# Reading a nanobody interface, change by change

The surface this nanobody covers is made of helices and adjoining loops, where many acidic side chains lie among hydrophobic patches and a few arginines. It belongs to a carrier domain-containing protein from Desulfovibrionaceae. Every structure and binding outcome described here is computed rather than measured.

Target sequence: MDSLEIMDGVRGIVADIFECDPGTLSAETRLMTDLPCESIDLLEIGARLGQTFRVPVDDEAAFLRSLRYHVSCGGDPEAVIRREYPHLPPERVKALALSLADPDAAPQLCLGDIAAYIRAALPSA

Starting nanobody: EVQLVESGGGLVQPGGSLRLSCAASGFNFRYSIMYWVRQAPGKGLEWVATIALFGGFTYYVDSVKGRFTISRDNAKKSLYLQMNSLRAEDTAVYYCARYLSGRARRRLGLPGLGYRGQGTLVTVSS

Predicted complex (target, then binder):
């Protein structure tokens, strides 16, 4: 399953749950700020992802739930993010580290982060 | 408006076959989890089969495994249930249903099942 197929599934799940046009969603869509996403919606997204892709979904990793905590606990932010979220690409890790330099930064989770988790969890091609 | 219209029911002898169809409109069928439920005379609703997004994975209640096959055609926005080796206990009104997210169910005030059609009657009798 290629990256486009993974992203299509992620968009479809999110669009169905939030009752929106999947064409308005992209890898850069921020789940917690661009959509009215609540914690219970993340649980449902996780369940739907596991069912759709047949992969185990760890909410902490898939949804970056402890991202701020890990960065605030010390060390180099890029190194911490890379260690705790090895599924994220290097450019995304850099972007997260820069954004979280602001202690008041908005929630950072985007659909691309979820797609990256699913790709890493799928059996290698 | 969400619409689900079942068809293909009828009277059939034990051991026979029927193919149920469900025409869907008013929602993004391709990205919806779809399922069949049935209601035997005087009984509650019983889940029969589920099909995931894209038509990949299917799930069945044990009593129909190996006899029933759920499928979908996303281009035609249609859901199907192929029923083989029918038994008297399969007699029921069969409904196709769209799985509603928890968010949608809370917004609409609907319990459990979500949207379903009017049903199609299957009678298995000698």
């Amino acid at each position: 399953m290629d990256s486009l197929e993974i992203m299509d599934g992620v968009r479809g799940i999110v669009a169905d749950i939030f009752e929106c046009d999947p064409g308005t969603l992209s890898a850069e869509t921020r789940l917690m700020t661009d959509l009215p996403c609540e914690s219970i919606d993340l649980l449902e997204i996780g369940a739907r992802l596991g069912q759709t892709f047949r992969v185990p979904v760890d909410d902490e990793a898939a949804f970056l739930r402890s991202l701020r905590y890990h960065v605030s606990c010390g060390g180099d932010p890029e190194a911490v993010i890379r260690r705790e979220y090895p599924h994220l690409p290097p450019e995304r890790v850099k972007a997260l580290a820069l954004s979280l330099a602001d202690p008041d930064a908005a929630p950072q989770l985007c659909l691309g982060d979820i797609a990256a988790y699913i790709r890493a969890a799928l059996p290698s091609a | 408006e969400v619409q689900l219209v079942e068809s293909g029911g009828g009277l059939v002898q034990p051991g026979g076959s029927l193919r149920l169809s469900c025409a869907a409109s008013g929602f993004n069928f391709r990205y919806s989890i779809m399922y069949w439920v049935r209601q035997a005379p005087g009984k509650g609703l019983e889940w029969v089969a589920t099909i995931a997004l894209f038509g990949g994975f299917t799930y069945y209640v044990d009593s129909v495994k190996g006899r029933f096959t759920i499928s979908r055609d996303n281009a035609k926005k249609s859901l199907y249930l192929q029923m083989n080796s029918l038994r008297a206990e399969d007699t029921a009104v069969y409904y196709c249903a769209r799985y509603l997210s928890g968010r949608a169910r809370r917004r609409l005030g609907l319990p459990g099942l979500g949207y379903r059609g009017q049903g199609t009657l299957v009678t298995v009798s000698s």

Numbering runs sequentially along each chain, with no antibody scheme; CDR1, CDR2 and CDR3 are the nanobody's binding loops. All changes are in the nanobody, and each variant is compared with the parent sequence, the best design so far.

## 1. Position 53

Problem: In which direction does Leu53 to Asn, in CDR2, shift predicted affinity?

Solution: Downward. Leu53 lightly touches target Ile13, Arg48 and Thr52, whereas the Asn variant has no reliable modelled pose. A polar amide probably suits this partly hydrophobic spot poorly. Leucine stays.

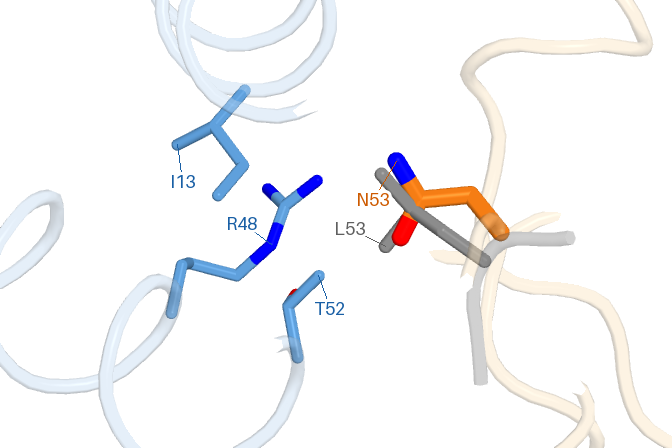
Leu53 to Asn, with the old side chain gray, the new one orange, and target Ile13, Arg48 and Thr52 blue. Dashes in these pictures mark polar contacts in a single prediction; only those that persist from model to model count as bonds in the text.

## 2. Position 56

Problem: What is the verdict on Gly56 to Ser, in CDR2: tighter, looser or the same?

Solution: About the same, by prediction. Gly56 has no consistent partner. Ser56 makes a backbone hydrogen bond to target Arg54, but this brings no evident benefit, and the parent sequence stands.

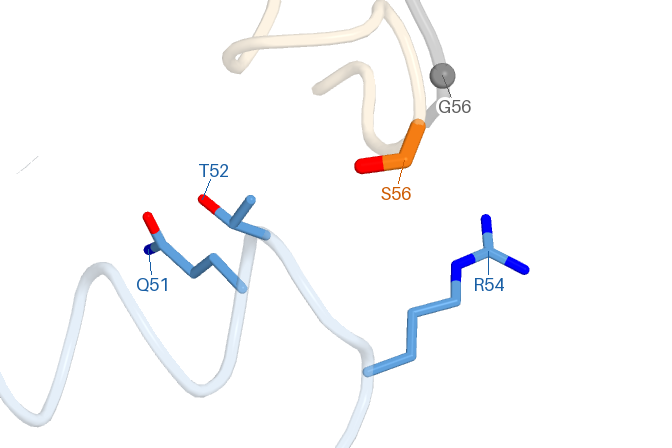
Gly56 to Ser beside target Gln51, Thr52 and Arg54.

## 3. Positions 31, 32 and 54

Problem: With Tyr31 to Arg and Ser32 to Gly in CDR1, plus Phe54 to Met in CDR2, is binding stronger or weaker?

Solution: Weaker, as modelled, so none is kept. Tyr31 hydrogen-bonds to target Asp8 and rests against it, Gly12 and Pro22. Ser32 grazes target Asp16, and Phe54 covers target Gly9 and Thr52. The variant cannot be placed confidently. Losing the aromatic rings may matter, but the effects are not separated.

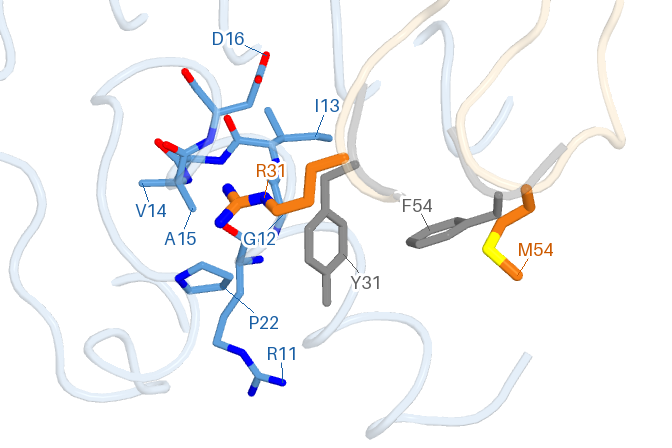
Tyr31 to Arg and Phe54 to Met laid onto the parent's pose, near target Gly12, Ile13, Asp16 and Pro22.

## 4. Position 59

Problem: Before Tyr59 to Asp, in CDR2, goes on the order sheet, is it expected to hurt binding?

Solution: No, it is predicted to help, and it joins the parent sequence. Tyr59 only brushes target Gln51 and Arg54, and Asp59 holds no steady contact. Elsewhere, nanobody Ser101 gains a hydrogen bond to target Ile17's backbone. Negative charge near Arg54 may be useful, though the local contacts do not explain the gain.

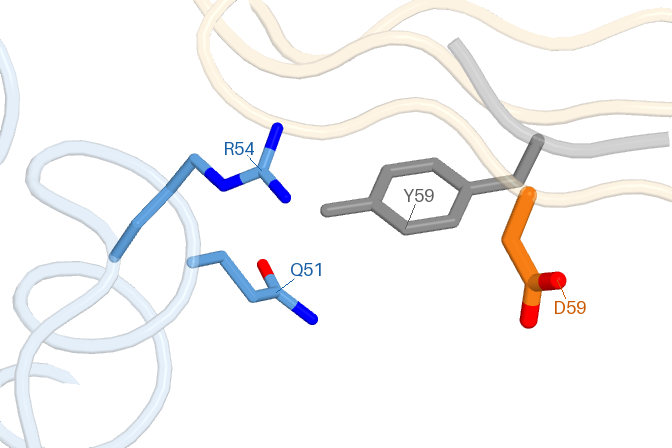
Tyr59 to Asp beside target Gln51 and Arg54.

## 5. Position 32

Problem: Could you say whether Ser32 to Gly alone is a favourable change?

Solution: It is predicted to be unfavourable, so serine stays. Both residues just graze target Asp16, leaving the contacts uninformative. Glycine may make CDR1 too flexible.

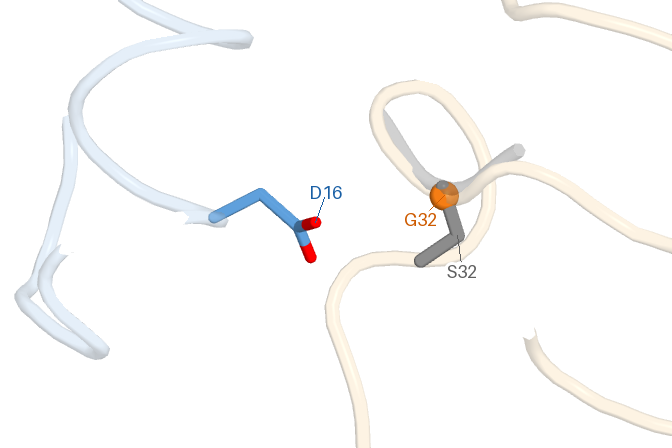
Ser32 to Gly beside target Asp16.

## 6. Positions 53, 102 and 108

Problem: Which way does affinity move with Leu53 to Thr in CDR2, plus Gly102 to Ala and Leu108 to Arg in CDR3?

Solution: Downward in the prediction, and the parent sequence stands. Leu53's packing against target Thr52 fades to a light touch, while position 102 keeps its backbone hydrogen bond to target Glu44. Where Leu108 has no regular partner, Arg108 forms a salt bridge with target Glu19, and nanobody Tyr99 gains a hydrogen bond to Glu44. The lost packing may outweigh these polar gains, though no change is isolated.

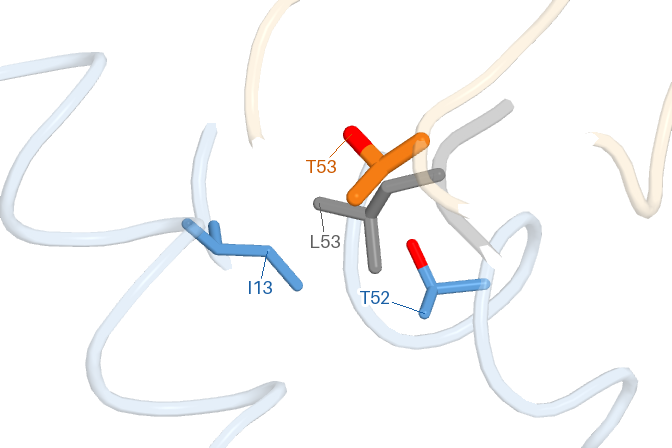
Leu53 to Thr beside target Ile13 and Thr52.

## 7. Positions 102, 103 and 107

Problem: Do Gly102 to Ala, Arg103 to Leu and Arg107 to Pro, all in CDR3, give tighter, looser or the same binding?

Solution: Far looser, as computed, and all are dropped. In the parent, Gly102 bonds to target Glu44. Arg103 lies against target Phe18 and Pro36, hydrogen-bonds to Pro36's backbone and forms a salt bridge with target Asp41, while Arg107 pairs with target Glu19. The variant has no dependable pose, plausibly because it removes positive charges facing an acidic surface.

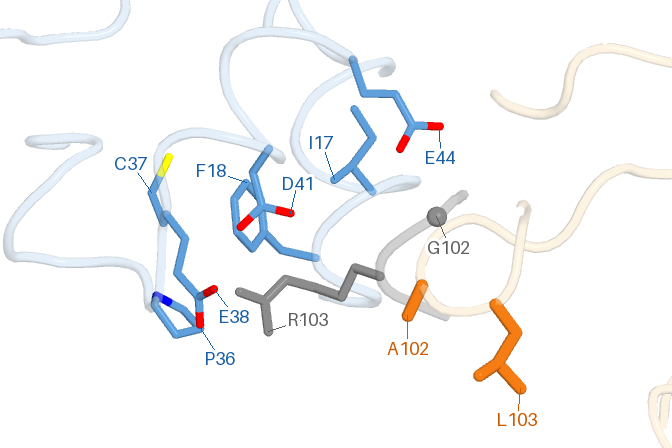
Arg103 to Leu and Gly102 to Ala laid onto the parent's pose, near target Phe18, Pro36, Asp41 and Glu44.

## 8. Positions 31, 54 and 104

Problem: Which word fits binding after Tyr31 to His, Phe54 to His and Ala104 to Lys, one in each CDR: stronger or weaker?

Solution: Much weaker, by prediction, so the parent sequence remains. Tyr31 and Phe54 both pack against the target helix carrying Asp8, Gly9 and Gly12, while Ala104 scarcely reaches target Glu19. No trustworthy pose emerges. Smaller, more polar histidines may cover that helix poorly, although the lysine could also contribute.

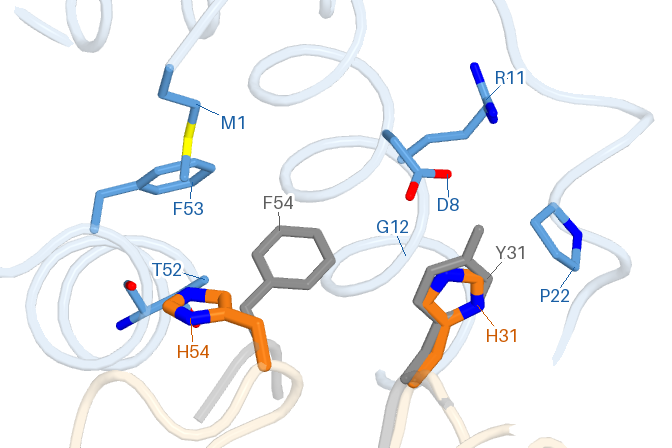
Tyr31 to His and Phe54 to His laid onto the parent's pose, near target Asp8, Gly12, Pro22 and Thr52.

## 9. Position 103

Problem: Before ordering Arg103 to Ile, in CDR3, should we expect it to hurt?

Solution: Yes, predicted binding suffers badly, and arginine stays. Isoleucine's side chain can supply neither the salt bridge to target Asp41 nor the hydrogen bond to target Pro36, which probably explains why the variant cannot be placed reliably.

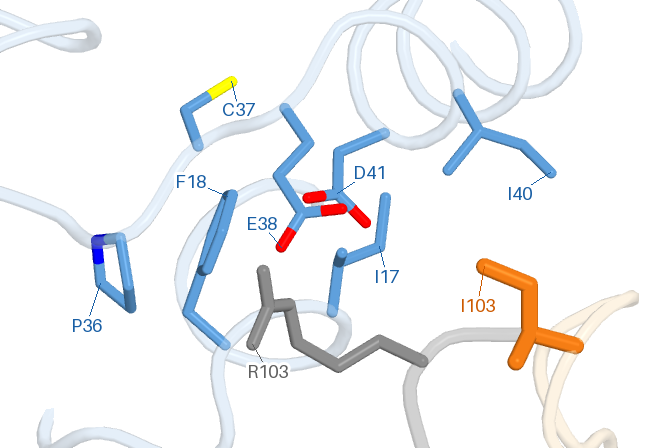
Arg103 to Ile laid onto the parent's pose, near target Phe18, Pro36 and Asp41.

## 10. Position 103

Problem: May I ask whether Arg103 to Leu, on its own, is favourable?

Solution: No, it is computed to be strongly unfavourable and is discarded. Again the pose is uncertain. Leucine could in principle pack against target Phe18, but hydrophobicity apparently cannot replace arginine's reach and charged tip.

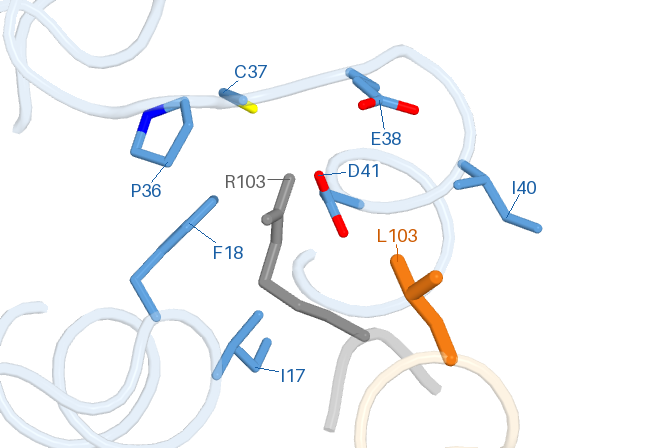
Arg103 to Leu laid onto the parent's pose, near target Phe18, Pro36 and Asp41.

## 11. Position 53

Problem: In which direction does Leu53 to Tyr, in CDR2, shift affinity?

Solution: Predicted affinity drops sharply, so leucine remains. Leu53 sits against target Thr52, while the Tyr variant finds no convincing pose. The ring may be too bulky for this space between target helices.

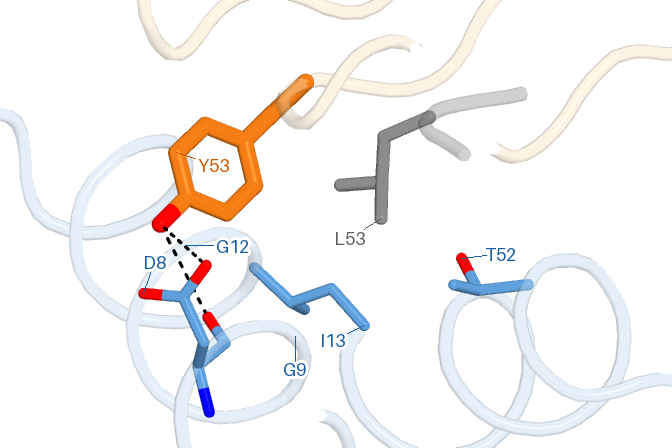
Leu53 to Tyr beside target Gly9, Gly12, Ile13 and Thr52.

## 12. Position 99

Problem: Give a verdict on Tyr99 to Leu, in CDR3: tighter, looser or the same?

Solution: Tighter, as modelled, and the change is carried forward. Tyr99 leans on target Arg48, whereas Leu99 only skims it and target Asp16. Nanobody Arg103 gains packing against target Asp41. The smaller residue may let CDR3 settle better, since its own contacts do not account for the gain.

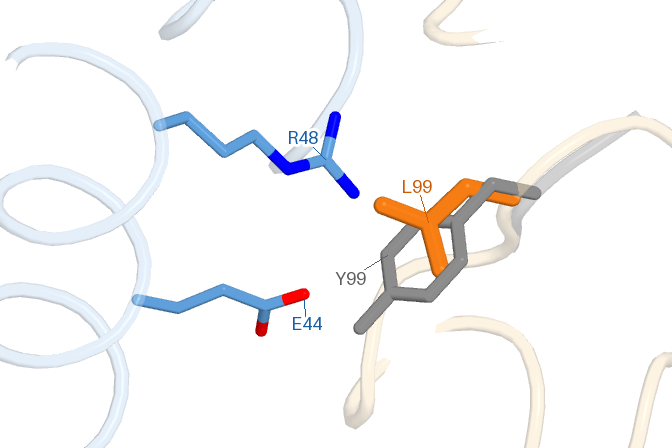
Tyr99 to Leu beside target Glu44 and Arg48.

## 13. Position 53

Problem: Is binding stronger or weaker with Leu53 to Ile, in CDR2?

Solution: Weaker, by prediction, so it is not kept. In this parent, Leu53 lightly touches target Gly9, Ile13 and Thr52. Ile53 packs against the latter two, and nanobody Arg106 gains a salt bridge with target Asp41. These contacts do not explain the loss; branching next to the backbone may fit the loop less well.

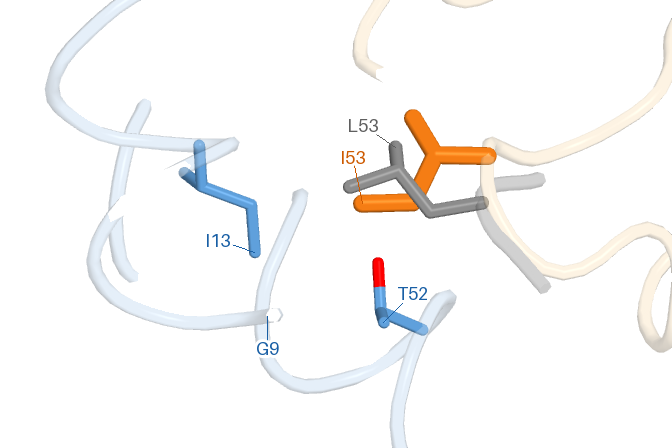
Leu53 to Ile beside target Gly9, Ile13 and Thr52.

## 14. Positions 56, 57 and 102

Problem: Before we order Gly56 to Ser and Phe57 to Gly in CDR2, with Gly102 to Ala in CDR3, does the combination hurt?

Solution: No, it helps predicted binding and becomes the parent sequence. Position 56 trades the backbone hydrogen bond it now makes to target Arg54 for a bond to target Thr52's backbone. At 57, packing against target Gln51 gives way to a backbone hydrogen bond with it. Ala102 keeps the bond to target Glu44.

Nanobody Ala52 and Leu53 gain packing against target Thr52 and Ile13 respectively, and nanobody Thr58 bonds to Arg54, although Arg103 loses packing against target Pro36 and Asp41. CDR2 may sit closer without the ring, but the credit belongs to the combination.

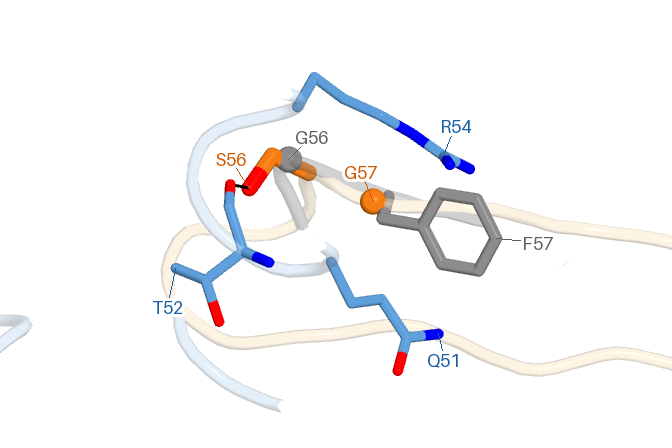
Phe57 to Gly and Gly56 to Ser beside target Gln51, Thr52 and Arg54.

## 15. Positions 33, 103 and 107

Problem: Could you tell me whether Ile33 to Thr in CDR1, with Arg103 to Tyr and Arg107 to Tyr in CDR3, is favourable?

Solution: No, it is predicted to be highly unfavourable and is dropped. Ile33's packing against target Arg48 dwindles to glancing contacts. Tyr103 rests on target Ile17, Phe18 and Pro36 without arginine's hydrogen bond or salt bridge, and Tyr107 loses the pairing with target Glu19. Nanobody Ser56 also loses its bond. New polar contacts from nanobody Ser32, Arg98 and Arg106 apparently cannot compensate.

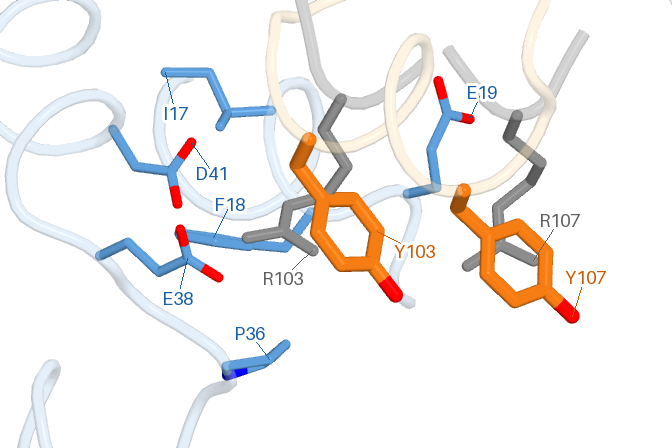
Arg103 to Tyr and Arg107 to Tyr beside target Phe18, Glu19, Pro36 and Asp41.

## What does this target want from a binder?

The best design is variant 14, with far better predicted binding than the start. It carries Gly56 to Ser, Phe57 to Gly, Tyr59 to Asp, Tyr99 to Leu and Gly102 to Ala.

Final sequence: EVQLVESGGGLVQPGGSLRLSCAASGFNFRYSIMYWVRQAPGKGLEWVATIALFGSGTDYVDSVKGRFTISRDNAKKSLYLQMNSLRAEDTAVYYCARLLSARARRRLGLPGLGYRGQGTLVTVSS

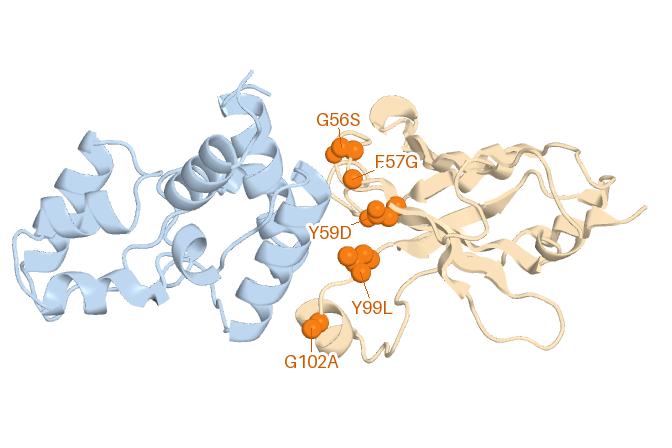
The final complex, with the target pale blue, the nanobody pale orange and side chains that differ from the start as orange spheres.

The predictions favour arginines facing the target's acids: nanobody Arg30, Arg98, Arg103 and Arg107 pair with target Asp8, Asp16, Asp41 and Glu19 respectively. The evidence is firmest for Arg103, which combines charge, hydrogen bonding and packing.

They also favour leucine at nanobody positions 53 and 99, serine at 32, and aspartate at 59, which pairs with target Arg54 in the final model. Aromatic Tyr31 and Phe54, and small residues at 56 and 57 that hydrogen-bond along the target, are supported only by combined changes.

The predictions argue against hydrophobic replacements for Arg103, glycine at 32, and polar, bulky or beta-branched residues at 53. Added contacts alone are no assurance of better predicted binding.